# Designing a minibinder for a prefoldin subunit

How does a small protein grip a surface that is part grease, part charge and part bare backbone? This site on a prefoldin subunit from Anaeramoeba flamelloides has all three. Its nonpolar side chains favor burial, while its charges and strand backbone need new partners wherever water is displaced.

The target, possibly one domain of the full protein: MNTDFEKELRQLTIFQNEIKKLQTGQIDIVTKLNESKFVLQELKLLPKTAKVYQLVGPTLLEVTLNEAKENVENRLDLLGKKKKKNSRNNQGNTTKT

The 64-residue starting binder: SPLLKMLRSEDATEEDIERFVEAFAEILRERGDPDIEEKVEEVRRKLRAMRASGENAFIMISNN

The predicted pose of the binder on its target:
């Protein structure tokens, strides 16, 4: 009886930790999406004469405004796909069978 | 955690620069890169130089 209760408490803790991990992952994805949307809006407001750099390690690489927009748009697309996949996992859709 | 940051060099205060390089350092720590303090100091110096020259530049970093 005590051993069975201890096993169930351990399983509950494991499940609670897994739920917390999934929720944290969803918050992280949404945060990244919102930040990327904000940066895209900022890029769209820049004049055509603006110089844009990408920081890669300690190196500043000049990029065109269009390349910067495309990079952020691609990031938004990837994050959007991760958001849909993560929402499905959080809802436990694996119980379909 | 820093994901995508943008800095305008012309108007950057010292606080703006420090927040930006701190985000850069965090990305380096997450990757396990060596020589983080040296790389951070190099970037800080470059940003201050761009501001001092009056260059109106927009600098982006991301962790993916």
């Amino acid at each position: 009886m005590n051993t069975d209760f201890e096993k169930e408490l351990r399983q509950l803790t494991i499940f609670q930790n897994e739920i917390k991990k999934l929720q944290t992952g969803q918050i992280d994805i949404v945060t990244k999406l919102n930040e990327s949307k904000f940066v895209l809006q900022e890029l769209k407001l820049l004049p055509k004469t603006a110089k844009v750099y990408q920081l890669v390690g300690p190196t500043l690489l000049e990029v065109t405004l269009n390349e910067a927009k495309e990079n952020v748009e691609n990031r938004l697309d990837l994050l959007g796909k991760k958001k849909k996949k993560n929402s499905r996992n959080n809802q436990g859709n694996t119980t379909k069978t | 955690s820093p994901l995508l940051k943008m800095l305008r060099s012309e108007d950057a205060t010292e606080e703006d620069i420090e927040r930006f390089v701190e985000a850069f350092a965090e990305i380096l720590r997450e990757r396990g890169d060596p020589d983080i303090e040296e790389k951070v100091e190099e970037v800080r110096r470059k940003l201050r130089a761009m501001r001092a020259s009056g260059e109106n530049a927009f600098i982006m970093i991301s962790n993916n």

All structures and binding changes here come from a computational model, and none has been observed experimentally.

At the outset, the binder's second strand pairs with target Lys51, Tyr53 and Leu55. Its first strand lies against the helix bearing target Val39, and its helices cover target Leu55, Pro58 and Leu60. Each step alters the parent sequence, the best design so far, which is replaced only when a variant improves on it.

1. Are Leu3Asp, Phe58Gln and Met60Trp likely to hurt the interaction? Prediction: yes, they likely do. In the binder's opening loop, Asp3 gains a salt bridge to target Arg75. On the second strand, backbone pairing survives, but Gln58 loses contact with target Ala50, and Trp60 trades target Leu43 and Val52 for Gln54, Ala68 and Asn71. The lost nonpolar packing may outweigh the new charge pair.

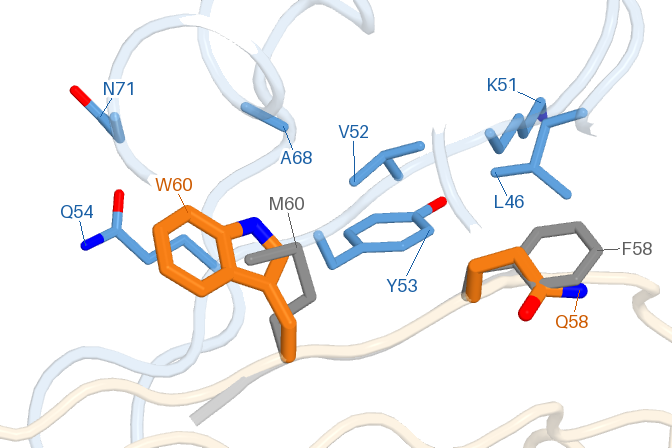
Met60Trp and Phe58Gln near target Leu46, Val52 and Gln54, with old side chains gray, new ones orange and target residues blue. These views use one predicted model apiece and draw its polar contacts as dashes; the text goes by what most predictions agree on, which may be fewer bonds.

2. Would you expect Leu3Val, Leu4Asp and Ile61Val to loosen the binder's hold? Prediction: yes, it loosens. Val3 settles against target Lys32 and Glu35. On the first strand, Asp4 bonds to target Ser36 and Arg75 but gives up Val72, while the shorter Val61 on the second strand hardly reaches target Leu55. New polar bonds again seem a poor exchange for hydrophobic contact.

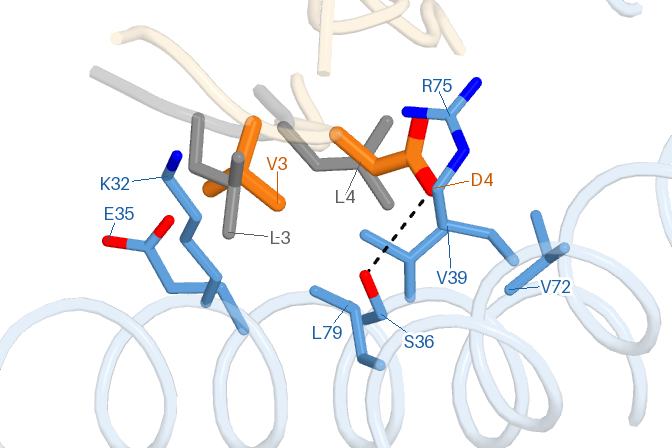
Leu4Asp and Leu3Val beside target Lys32, Ser36, Val39 and Arg75.

3. If we introduce Phe20Asn, Phe58Lys and Ile61Phe, should the binder improve? Prediction: no, expect a steep decline. The model finds no reliable placement, so the new contacts are unknown. Lys58 puts a charge where a ring rested on target Leu46 and Ala50. Near target Leu55, the other substitutions remove a ring from the binder's first helix and add one to its second strand. Any of them could be responsible.

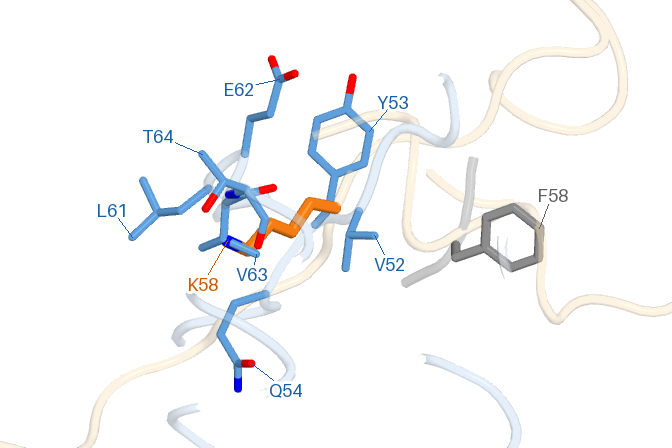
Phe58Lys, laid onto the parent's pose, with target Val52, Tyr53 and Gln54.

4. Should the Met50Ala, Phe58Thr and Ile61Leu variant count as a downgrade? Prediction: yes, a large one. Its position on the target is uncertain. In the parent sequence, Met50 reaches from the second helix to target Tyr53 and Leu60, and Phe58 covers target Leu46. Shrinking both plausibly strips away too much nonpolar surface, and Leu61 may suit a strand less well than branched isoleucine.

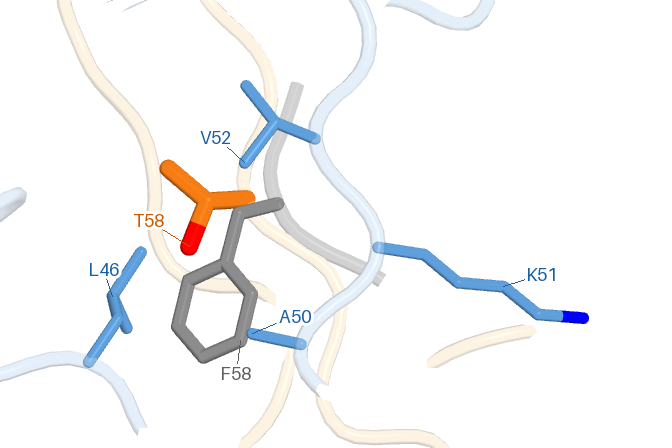
Phe58Thr with target Leu46, Ala50, Lys51 and Val52.

5. Are Arg8Tyr, Lys46Arg and Ile59Val likely to harm the interaction? Prediction: yes, severely. No dependable complex emerges. In the parent sequence, Arg8 has no consistent partner, Lys46 on the second helix hydrogen bonds to the backbone of target Pro58, and both Lys46 and Ile59 touch target Leu60. Two of the substitutions are conservative, and these contacts do not explain so large a drop.

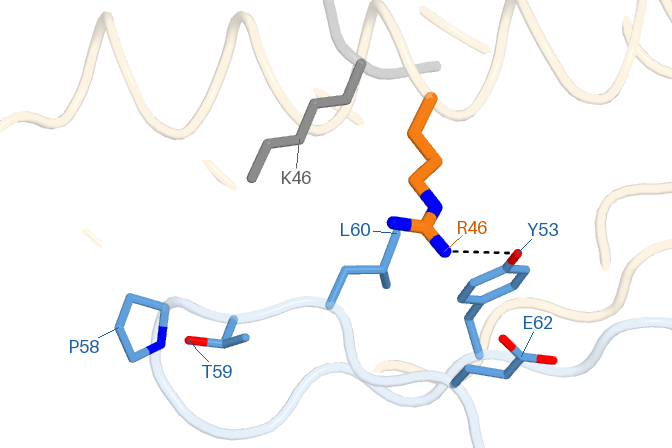
Lys46Arg near target Pro58, Thr59 and Leu60.

6. Would Glu42Gln and Glu55Phe weaken the hold? Prediction: yes, it weakens greatly. The binder's placement becomes unreliable. Gln42 keeps roughly the shape of the helix residue that lay on target Pro58, whereas Phe55 cannot make the loop's hydrogen bond to target Tyr53. That loss is one possible cause, though both substitutions also remove a negative charge.

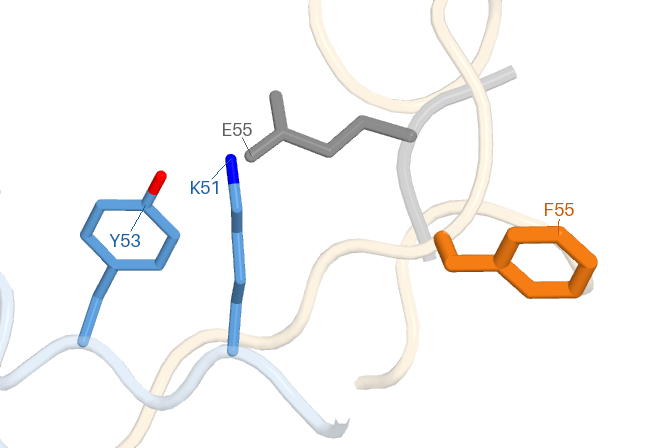
Glu55Phe, superimposed on the parent's pose, beside target Lys51 and Tyr53.

7. Should we expect an improvement from Glu42Met, Ile59Glu and Asn64Arg? Prediction: no, expect a sharp decline. With no trustworthy structure, we can only reason from the parent sequence. Glu59 would press a charge against target Leu60, and the terminal Arg64 could repel target Arg75. What Met42 does beside target Pro58 is unknown.

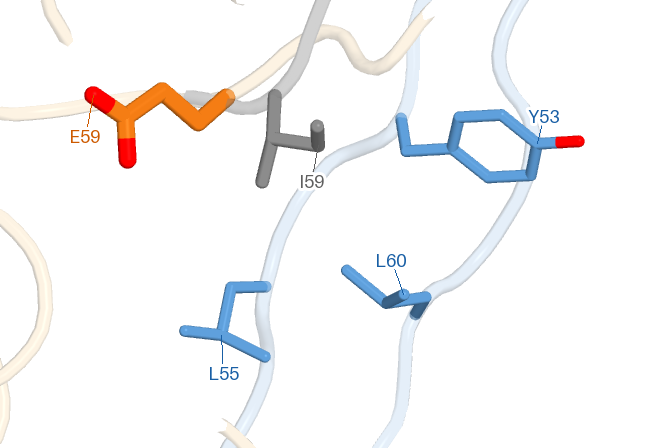
Ile59Glu, overlaid on the parent's pose, with target Tyr53, Leu55 and Leu60.

8. Is the variant with Met6Phe, Lys39Tyr and Glu55Pro a step down? Prediction: yes, a downgrade. On the first strand, Phe6 keeps target Val39 and Leu43 but exchanges Leu46 for Glu42. Tyr39 still meets target Pro58, while Pro55 abandons the hydrogen bond to target Tyr53 and touches Pro47. The binder also shifts, and its Val43 leaves target Leu55 and Pro58, suggesting that these bulkier or stiffer residues unseat the second helix.

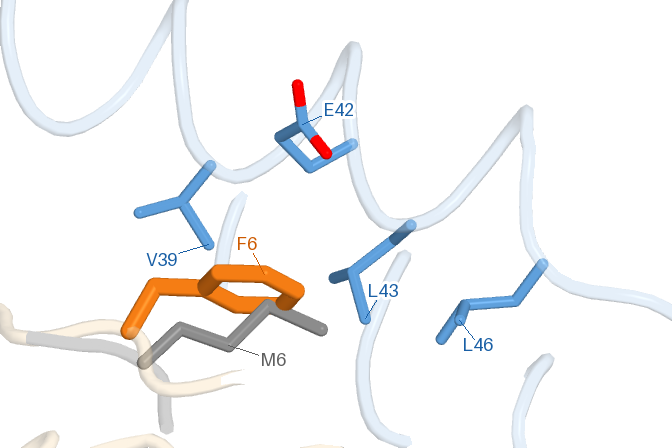
Met6Phe among target Val39, Glu42, Leu43 and Leu46.

9. Are Leu4Ile, Glu42Gln and Phe58Ile likely to hurt binding? Prediction: no, they should help. Ile58 retains the backbone pairing and target Leu46, and now touches Val52 in place of Ala50. Ile4 keeps target Val39 while swapping Ser36 and Val72 for Glu35 and Arg75. Gln42 stays on target Pro58, and binder Arg8 gains a salt bridge to target Glu42. Isoleucine is both nonpolar and well suited to strands, which may explain the gain. All three substitutions enter the parent sequence.

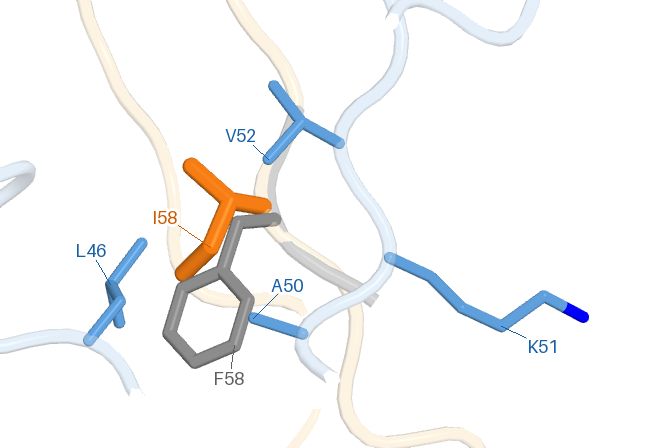
Phe58Ile beside target Leu46, Ala50, Lys51 and Val52.

10. Would you expect Leu3Ser and Met60Ile to loosen the hold? Prediction: no, it tightens. Where Leu3 only grazed the target helices, Ser3 rests on target Lys32 and hydrogen bonds to Glu35 and Arg75, a natural role for a small hydroxyl among charges. Ile60 preserves the strand pairing and the packing on target Leu43 and Val52 that tryptophan lost. Binder Phe20 also reaches target Leu55. Either substitution may be contributing, and both carry forward.

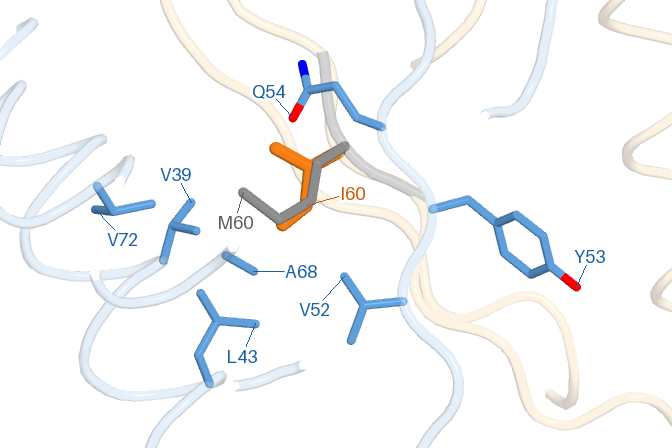
Met60Ile with target Leu43, Val52, Tyr53 and Gln54.

11. If we introduce Ser3Glu, Lys39Arg and Ala57Glu, should binding improve? Prediction: no, expect it to fall a long way. The model cannot settle on an arrangement. Glu3 would replace serine's hydroxyl with a negative charge near target Glu35, and Glu57 would put a long, charged side chain where alanine fits against target Tyr53. Both are plausible liabilities, though Arg39 beside target Pro58 cannot be excluded.

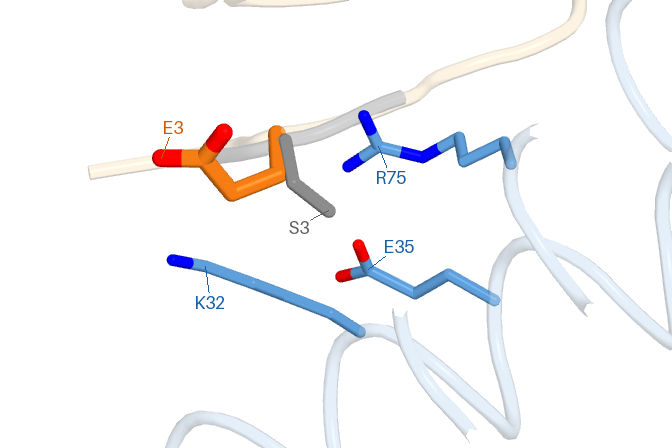
Ser3Glu near target Lys32, Glu35 and Arg75.

12. Should Met50Leu, Ile59Val and Asn63Asp be considered a downgrade? Prediction: no, an upgrade. Near the binder's tail, Asn63 offered a backbone hydrogen bond to target Arg75, whereas Asp63 forms salt bridges with both Lys32 and Arg75. Val59 keeps target Leu60, and Leu50 keeps target Tyr53 but releases Leu60. Binder Lys46 and Phe20 also lose some packing, so charge pairing is the likeliest source of the gain. The trio joins the parent sequence.

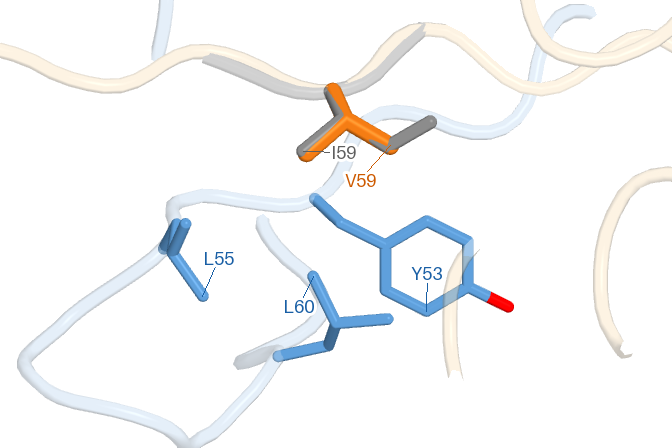
Ile59Val with target Tyr53, Leu55 and Leu60.

13. Are Lys5Ala and Met6Leu likely to hurt the interaction? Prediction: no, it probably stays about the same. Binder position 5 only brushes the target with either side chain. Leu6 keeps methionine's contacts with target Val39 and Glu42 and adds Leu43. Elsewhere, binder Phe20 regains target Leu55 and Ile4 slips off target Ser36. These small changes may cancel, and the parent sequence stands.

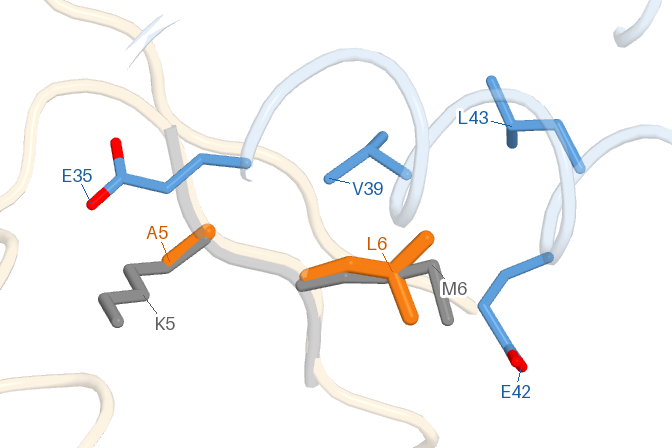
Met6Leu and Lys5Ala along target Glu35, Val39, Glu42 and Leu43.

14. Would Met6Leu with Ser62Gln loosen the hold? Prediction: no, it is essentially unchanged. Leu6 sits on target Val39 and Leu43, leaving Glu42. At the end of the second strand, where serine made little contact, Gln62 hydrogen bonds to target Asn71 and lies against Arg75. Such a bond may merely replace one with water. Neither substitution is kept.

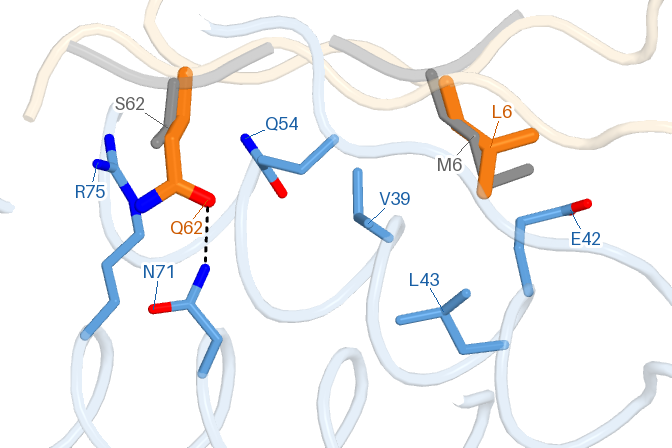
Met6Leu and Ser62Gln with target Val39, Leu43, Asn71 and Arg75.

15. Should Ile4Leu and Val43Lys improve the binder? Prediction: no, expect a major decline. The predicted complex is too uncertain to read. Leu4 restores the starting residue against target Val39, while Lys43 brings a charge into the second helix's nonpolar contact with target Leu55 and Pro58. Burying that charge is the more obvious suspect, but it is not tested alone.

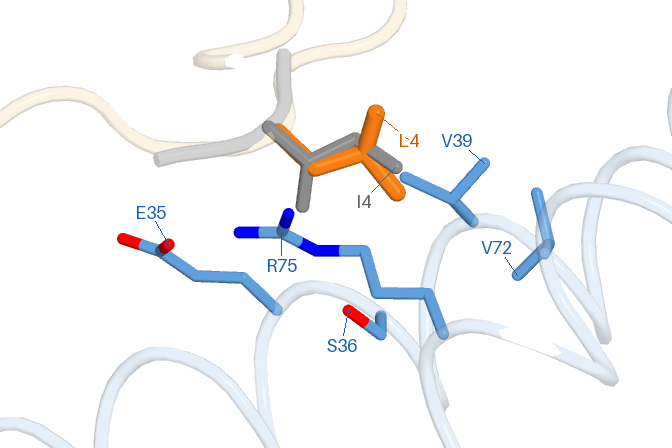
Ile4Leu beside target Glu35, Ser36, Val39 and Arg75.

16. Is the Ile4Leu, Lys46Ile and Ser62Ile variant a downgrade? Prediction: yes, a substantial one. Leu4 trades target Glu35 for Val72, and Ile62 only skims the surface. Ile46 touches target Leu60 but cannot make lysine's hydrogen bond to the Pro58 backbone. Binder Ile60 also exchanges target Leu43 for Gln54, and Asp63 loses its salt bridge to target Lys32. The added grease apparently fails to compensate.

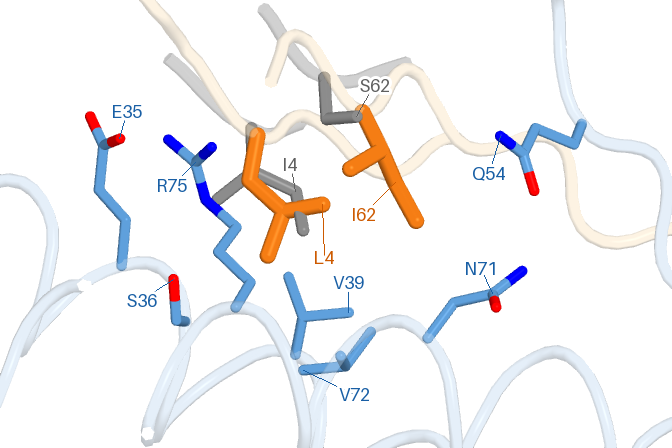
Ile4Leu and Ser62Ile with target Val39, Asn71, Val72 and Arg75.

The best design combines the substitutions from steps 9, 10 and 12. It has a confidently modelled interface and is predicted to bind far better than the starting binder.

Its sequence: SPSIKMLRSEDATEEDIERFVEAFAEILRERGDPDIEEKVEQVRRKLRALRASGENAIVIISDN

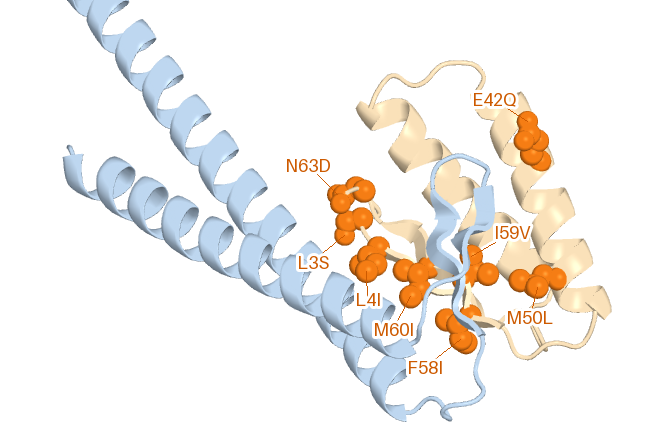
The final complex, with the target pale blue, the binder pale orange and side chains that differ from the start as orange spheres.

What does this target want? Every step changes several residues, so the lessons for individual positions are inferences. The predictions favor a binder strand paired with target Lys51, Tyr53 and Leu55 and lined with branched, nonpolar side chains: Ile58 and Ile60 toward target Leu43, Leu46 and Val52, and Val59 and Ile61 toward target Leu60 and Leu55. Binder Ile4 and either methionine or leucine at position 6 cover target Val39. Binder Phe24 and Val43 cover target Leu55, while Leu50 and the small Ala57 meet target Tyr53.

Around that core, the predictions favor polar groups with specific partners: binder Ser3 for target Glu35 and Arg75, Asp63 for target Lys32 and Arg75, Arg8 for target Glu42, and Lys46 for the target Pro58 backbone. They argue against polar or charged side chains at binder positions 4, 43 and 57 to 59, against large rings at 6, 60 and 61, and against giving up hydrophobic packing for a new polar contact.